A glutamine sits on a loop of the target, 50S ribosomal protein L29 from Bacillota, just past a helix rich in glutamates. That loop and its flanking helices form the site for a nanobody. All structures and binding effects described here come from prediction, and none has been measured.

Target sequence: MGGYESMKMSDLEQKLQQLREELEELEEERTIVLGQTGLHLPGSTVKKYEAEINHIKKQIETVENLLNEKGSN

Starting nanobody: EVQLQASGGGLVQPGGSLRLSCAASGISFVINIMSWYRQAPGKQREVVATITSRGLEIYQDSVEGRFTISRDMAKNTVYLQMNSLKPEDTAVYFCNAVTFGGGTRRYWGQGTQVTVSS

This is the structural model for those sequences.
Amino acid sequence: MGGYESMKMSDLEQKLQQLREELEELEEERTIVLGQTGLHLPGSTVKKYEAEINHIKKQIETVENLLNEKGSN
Amino acid sequence: EVQLQASGGGLVQPGGSLRLSCAASGISFVINIMSWYRQAPGKQREVVATITSRGLEIYQDSVEGRFTISRDMAKNTVYLQMNSLKPEDTAVYFCNAVTFGGGTRRYWGQGTQVTVSS
């Protein structure tokens, strides 16, 4: 959970933007690394990218749900 | 001005070792990906090894087990330790950096010659 439940809305909004930026960068890194032809890409490397991307997406979902619950008008 | 300065090339005998360095300056963003490429005469430039700011290291099959890529985040420097060198490793080696901050940008250094010959 990352301790998000105790954060006030402005801190949650800032964290959400930070997580979205981190996700964008991780997806761009994955695209560039996986696009380099000739490198040996172990299956564990592919799975590591997927796990990290999914972890960030889950955190984003958690923060979005908390913002909705706190009544962001 | 952004500069990538590669050094450490030279002439070595088969089975020898060299350590390449590439220092990046003038970059205000985190360098997300650093790579070594090489180009032999008459051949296309090819990626040899890649390291990311998250610590992922990836190698071309022909160098895996012989070459090690590493970086010093504080100095914005990437290294290539090349062991068990073979004549087919002879090439100009180039470093490359990619930054994501402020939009994805790719930077190239000037090459350093590696020659493996008796």
């Amino acid at each position: 959970m990352g301790g998000y439940e105790s954060m006030k809305m402005s801190d949650l909004e800032q964290k959400l933007q930070q997580l979205r930026e981190e996700l964008e960068e991780l997806e761009e890194e994955r695209t560039i690394v996986l696009g380099q032809t000739g490198l040996h890409l172990p299956g564990s490397t592919v799975k590591k990218y997927e796990a990290e991307i999914n972890h960030i997406k889950k955190q984003i979902e958690t923060v979005e749900n908390l913002l909705n619950e706190k009544g962001s008008n | 001005e952004v500069q990538l300065q590669a050094s450490g090339g030279g002439l070595v005998q088969p089975g020898g070792s060299l350590r390449l360095s590439c220092a990046a300056s003038g970059i205000s963003f985190v360098i997300n990906i650093m790579s070594w490429y090489r180009q032999a005469p008459g051949k296309q430039r090819e990626v040899v090894a890649t390291i990311t700011s998250r610590g992922l290291e990836i190698y071309q099959d022909s160098v895996e087990g012989r070459f090690t890529i590493s970086r010093d985040m504080a100095k914005n420097t990437v290294y290539l330790q090349m062991n068990s060198l073979k004549p087919e490793d002879t090439a100009v080696y180039f470093c490359n950096a990619v930054t994501f901050g402020g939009g994805t940008r790719r930077y190239w250094g000037q090459g350093t010659q590696v020659t493996v010959s008796s």

Numbering runs sequentially along each chain, with no antibody scheme. Each mutant is compared with the template, the best design so far, and its edits are kept only if it does better.

Q: What happens with T to H at position 52 in CDR2 and T to K at position 104 in CDR3?

A: This mutant is predicted to bind far more weakly. The two threonines donate hydrogen bonds to the target's E29 and E28, respectively. The mutant cannot be placed reliably, so its contacts offer no explanation.

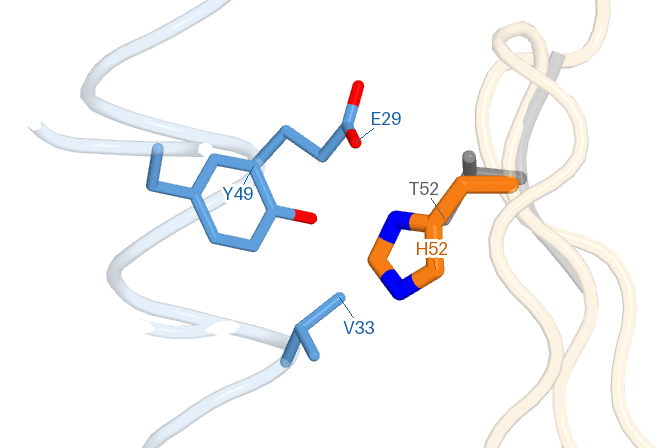
T to H at position 52 near target E29, V33 and Y49, with the mutant laid onto the template's pose (old side chain gray, new orange, target blue). Here and below, any dashes link polar atoms that lie close in one sampled model; the text goes by what most predictions agree on, which may be fewer bonds.

Q: What about T to Q at position 50 and T to F at position 52, both in CDR2?

A: Predicted binding is about the same. Q50 keeps the hydrogen bond to the target's glutamine, Q36, and reaches its L39. F52 trades a hydrogen bond for packing against target E29 and V33. The binder's S35 loses its bond to Q36, so gains and losses may cancel.

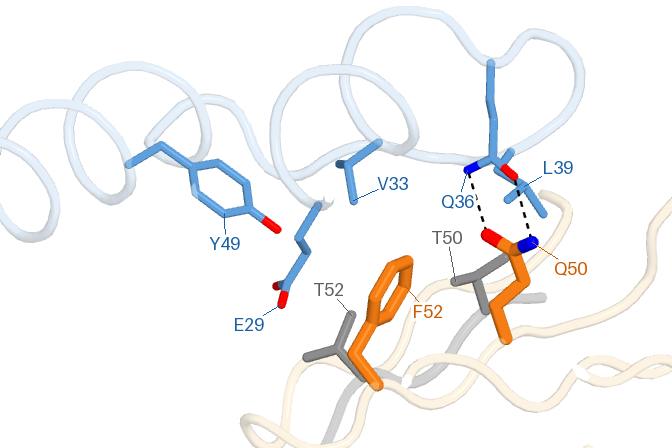
T to Q at position 50 and T to F at position 52, with target E29, V33 and Q36.

Q: How do F to L at position 100 and R to W at position 106 affect CDR3?

A: The mutant is predicted to bind more tightly and becomes the template. L100 still lies against target E25, E28 and E29 but gives up I32. W106 now covers that isoleucine, which arginine only grazed. A broad ring plausibly suits this nonpolar spot, though the credit belongs to the pair.

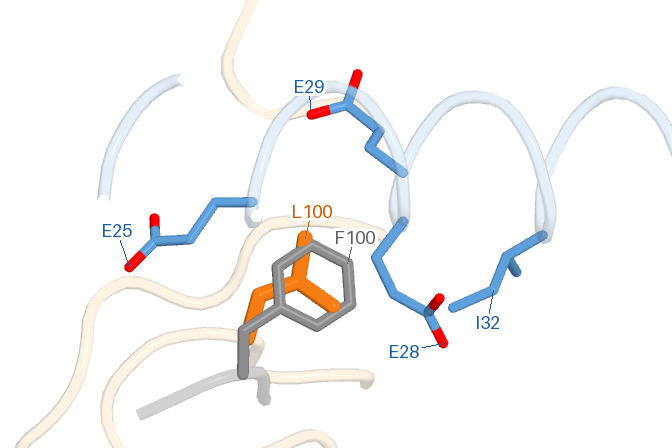
F to L at position 100, with target E25, E28, E29 and I32.

Q: What follows from T to S at position 50 and T to N at position 104?

A: A weaker binder is expected. S50 still bonds to target Q36 but, lacking threonine's methyl, stops packing there, and the binder's S35 loses its bond. N104 gives up the hydrogen bond to target E28.

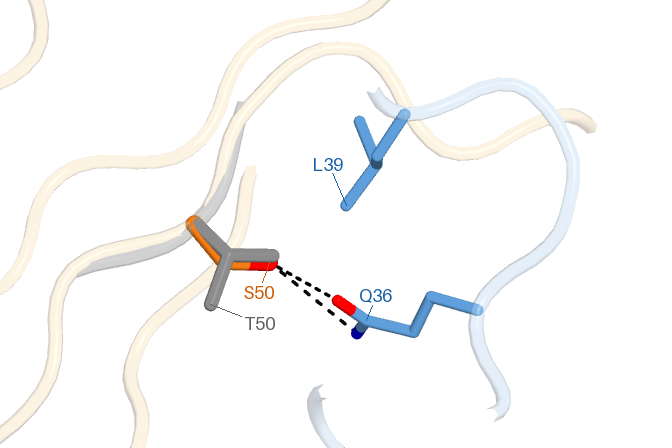
T to S at position 50, with target Q36 and L39.

Q: Consider L to A at position 100 and G to S at position 101, in CDR3. What results?

A: The pair is computed to be unfavorable. Alanine reaches only target E25, leaving E28 and E29. S101 adds a hydrogen bond to E25, apparently too little to replace leucine's contact with the glutamates' carbon stems.

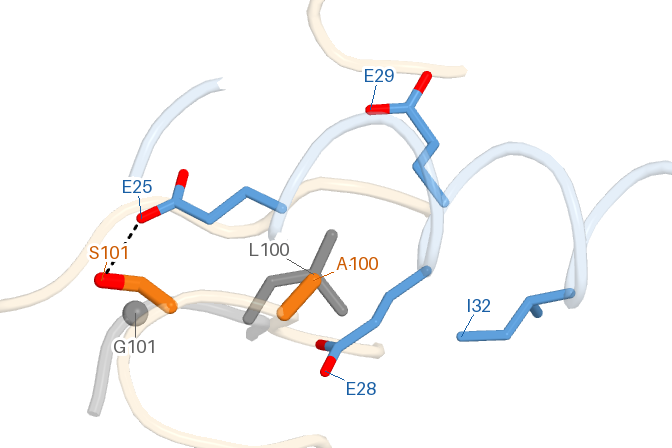
L to A at position 100 and G to S at position 101, with target E25, E28 and E29.

Q: What about I to V at position 33 in CDR1, with L to Y at position 100?

A: This mutant is predicted to bind more weakly. The shorter valine keeps target I32 but loses E29. Tyrosine retains leucine's contacts, adds I32 and bonds to the backbone of E29. Those gains do not explain the decline, so the valine may be responsible.

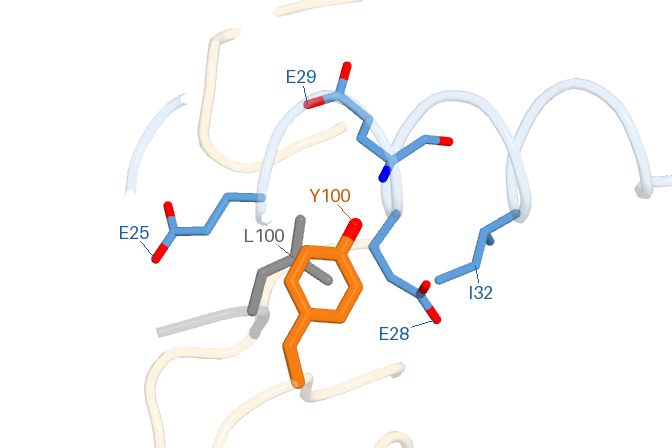
L to Y at position 100, with target E25, E28, E29 and I32.

Q: How do Y to V at position 59 in CDR2 and L to N at position 100 fare?

A: They are computed to be unfavorable. The backbone hydrogen bond between binder position 59 and target H40 disappears. The polar N100 bonds to the backbone of target E25 but no longer covers E28 or E29.

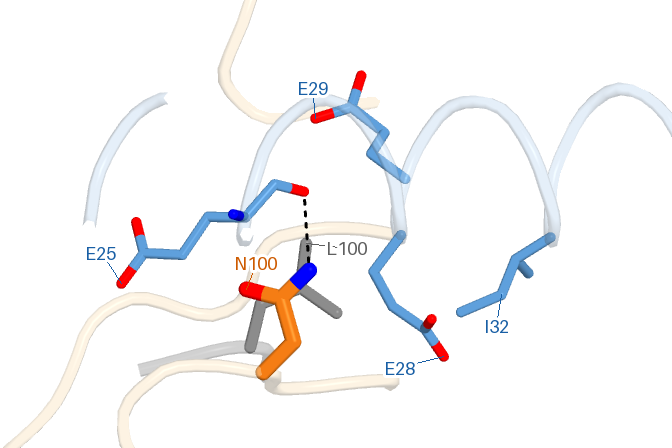
L to N at position 100, with target E25, E28 and E29.

Q: What comes of T to N at position 50 and L to V at position 56, in CDR2?

A: Weaker binding is predicted. Like serine, N50 bonds to target Q36 without packing against it, and the binder's S35 again loses its bond. V56 only brushes target T45 and Y49, where leucine rested.

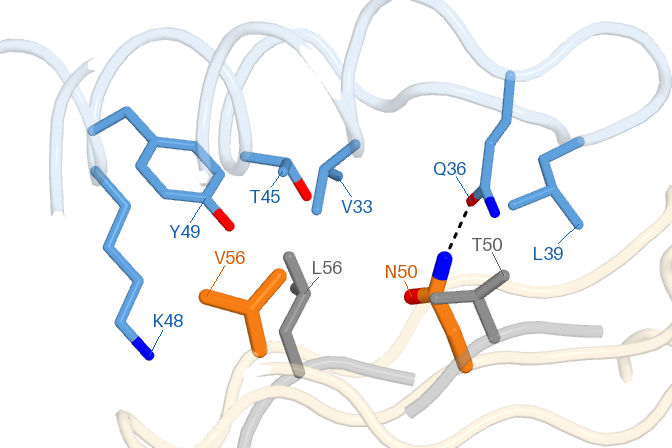
T to N at position 50 and L to V at position 56, with target Q36, T45 and Y49.

Q: And S to L at position 35 in CDR1, with G to Y at position 101?

A: The mutant is expected to be a weaker binder. Leucine has no hydroxyl to offer target Q36, and the binder's framework residues Y37 and V47 also lose hold of that glutamine. Y101, like glycine, hardly meets target E25.

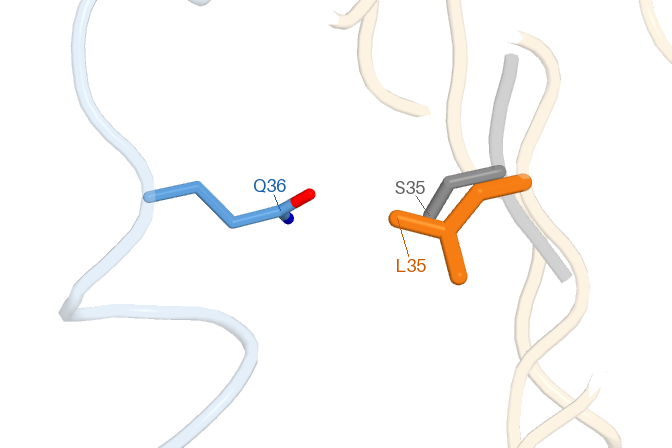
S to L at position 35, with target Q36.

Q: What about S to Q at position 35 and Y to F at position 59?

A: This pair is computed to be unfavorable. Q35 is polar yet fails to bond to target Q36, and the binder's V47 and T50 stop packing there, which suggests that position 35 must be small. F59 preserves the backbone bond to target H40.

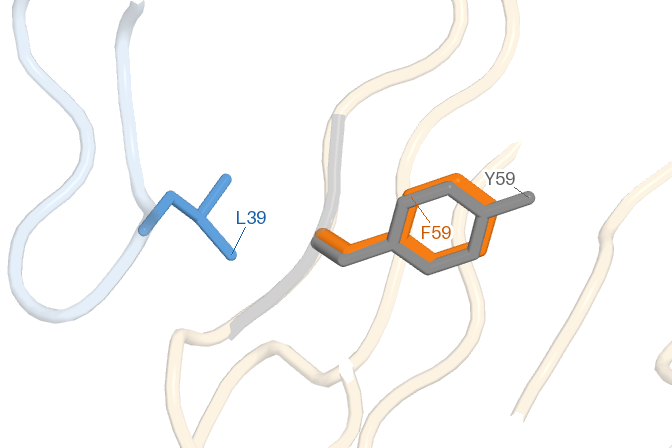
Y to F at position 59, with target L39.

Q: What do L to V at position 100 and G to L at position 101 do?

A: They leave predicted binding about level. V100 holds target E25 and E28 but releases E29, and L101 finds no lasting partner. The binder's N32 gains hydrogen bonds to E25 and E29, perhaps compensating.

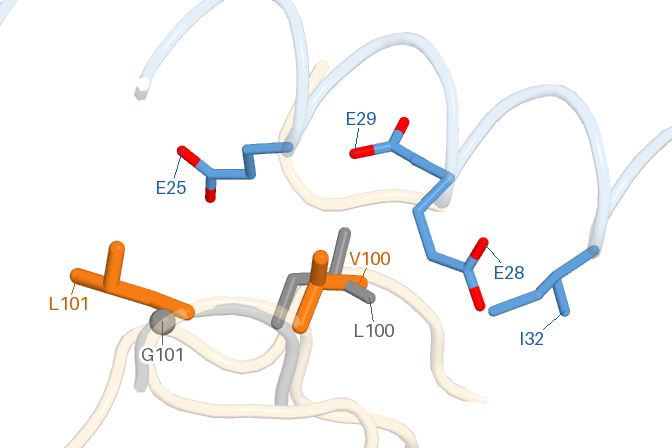
L to V at position 100 and G to L at position 101, with target E25, E28 and E29.

Q: Consider T to W at position 50 and R to H at position 54, in CDR2. What results?

A: A far weaker binder is expected. W50 presses against target I32, V33 and Q36, but Q36 loses its hydrogen bonds from binder positions 35 and 50, suggesting crowding. H54 forfeits arginine's salt bridge to target E52 and its contact with L26.

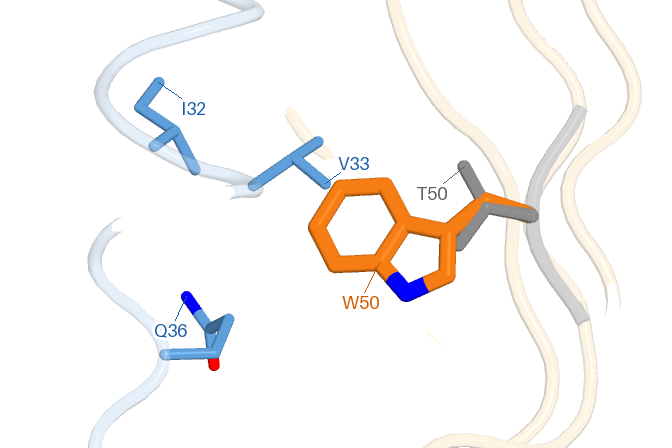
T to W at position 50 near target I32, V33 and Q36, with the template laid onto the mutant's pose.

Q: How do R to K at position 54 and L to R at position 100 fare?

A: The mutant is predicted to bind far more weakly. K54 keeps the charge but loses both the bridge to target E52 and the contact with L26. R100 forms a salt bridge with target E25 while releasing E29, and the binder's Y59 and D61 lose their bonds to target H40.

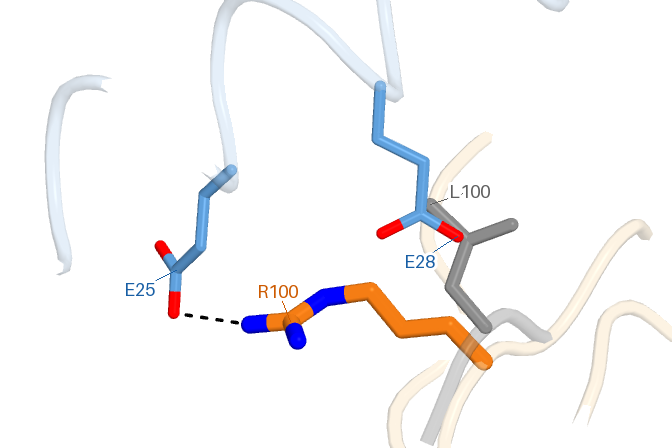
L to R at position 100 near target E25 and E28, with the template laid onto the mutant's pose.

Q: What follows from V to A at position 98 and L to K at position 100, in CDR3?

A: These edits are computed to be strongly unfavorable. Position 98 only skims target I32 either way. K100 bridges to target E25 but abandons E28 and E29, and the backbone bond to H40 goes too. With either basic residue at position 100, a new salt bridge seems not to repay the losses.

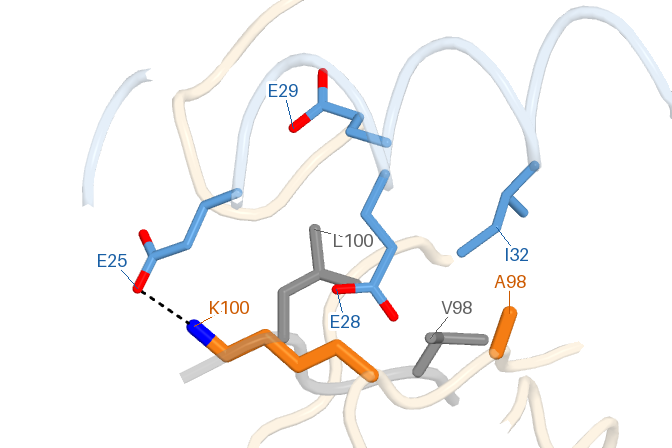
V to A at position 98 and L to K at position 100, with target E25, E28, E29 and I32.

Q: What about Y to G at position 59 and G to Q at position 101?

A: Little change in binding is predicted. G59 keeps the backbone bond to target H40, so that bond needs no side chain. Q101 stays at the fringe of target E25.

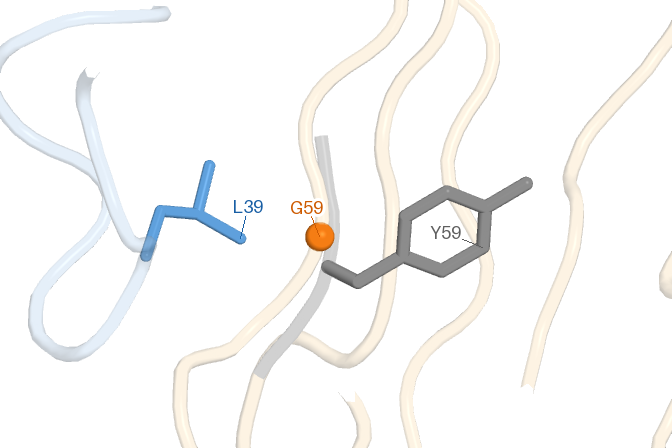
Y to G at position 59, with target L39.

Q: And R to F at position 54, with Y to W at position 59?

A: The pair is computed to be roughly neutral. F54 loses the salt bridge but nestles among target L26, K48, Y49 and E52, so broad packing may substitute for charge. W59 retains the backbone bond to target H40.

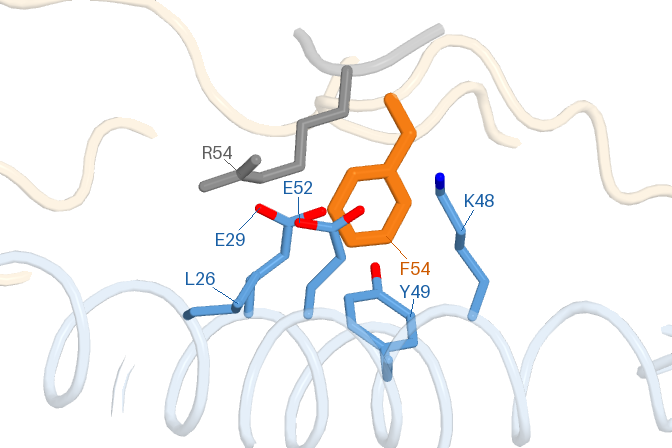
R to F at position 54, with target L26, K48, Y49 and E52.

Q: What comes of L to T at position 56 and G to K at position 101?

A: This mutant is expected to be a stronger binder and becomes the template. The contacts do not explain why: T56 gives up leucine's packing against target T45 and Y49, and K101 scarcely reaches E25. Lysine may be attracted to the acidic helix from a distance, but neither edit is tested alone.

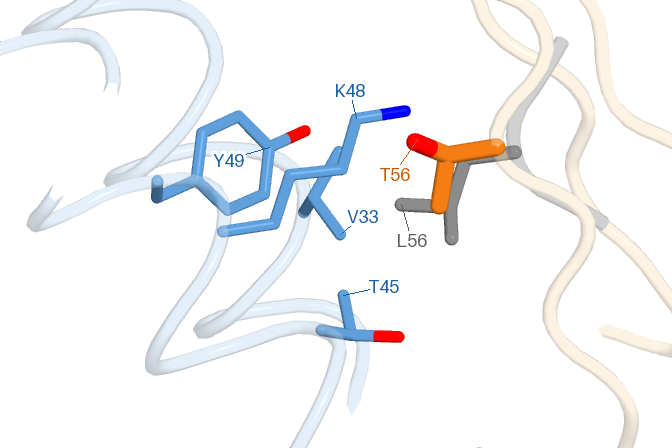
L to T at position 56, with target T45, K48 and Y49.

Q: How do I to M at position 33 and L to I at position 100 fare?

A: Weaker binding is predicted. M33 keeps target I32 and V33 but, like valine earlier, loses E29. I100 matches leucine's contacts, while the binder's Y37 loses its bond to target Q36. Isoleucine's shape may matter at position 33.

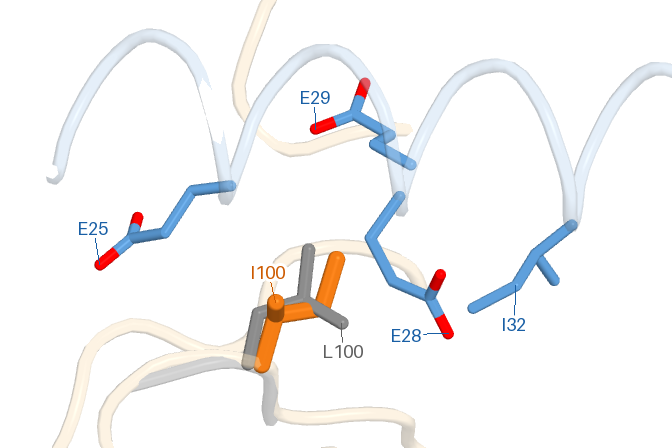
L to I at position 100, with target E25, E28 and E29.

Q: What about F to V at position 29 in CDR1 and K to A at position 101?

A: The edits are computed to be unfavorable. Binder position 29 has no persistent target contact either way, and A101 is as marginal to target E25 as lysine. The binder's R54 loses target L26. The result fits a benefit from lysine's charge, though a change in CDR1 shape could also account for it.

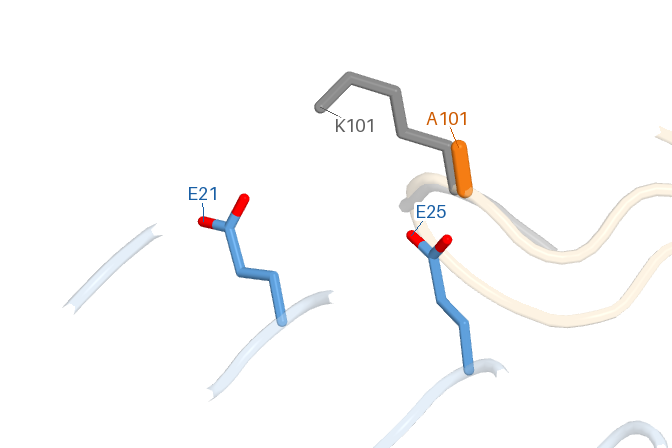
K to A at position 101, with target E21 and E25.

The best design carries L to T at position 56, F to L at position 100, G to K at position 101 and R to W at position 106. It is predicted to bind far more tightly than the starting nanobody, with moderate confidence in the modelled interface.

Final nanobody: EVQLQASGGGLVQPGGSLRLSCAASGISFVINIMSWYRQAPGKQREVVATITSRGTEIYQDSVEGRFTISRDMAKNTVYLQMNSLKPEDTAVYFCNAVTLKGGTRWYWGQGTQVTVSS

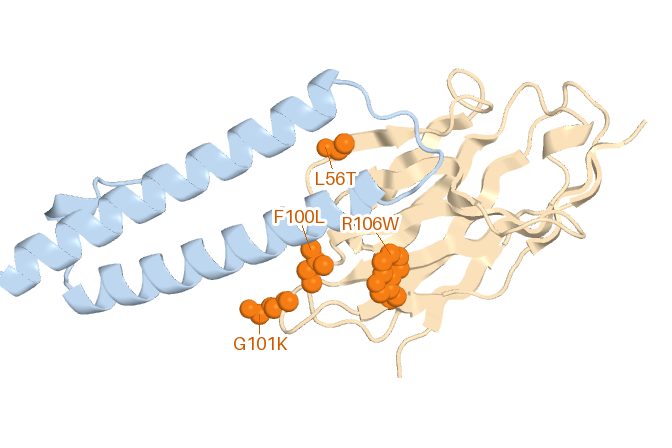
The final complex, with the target pale blue, the binder pale orange and the changed side chains as orange spheres.

The predictions favor a binder that surrounds target Q36 with hydrogen bonds from S35, Y37 and T50, supported by V47. Along the rest of that loop, binder I58 meets target L39 and L41, while D61 and the backbone of position 59 hold H40.

Against the acidic helix, they favor nonpolar side chains: I33 and L100 over the glutamate stems, and W106 over target I32. Binder T104 supplies a hydrogen bond to target E28. Position 54 suits arginine bridging to target E52, or possibly an aromatic ring that also covers L26. T56 and K101 are favored together at the rim, for uncertain reasons.

Since edits come in pairs, the cautions are inferences. The predictions argue against enlarging position 35, placing tryptophan at 50, putting histidine or lysine at 54, or replacing I33 or T104. They also disfavor a tiny, polar or positively charged residue at position 100, however inviting the nearby glutamates look.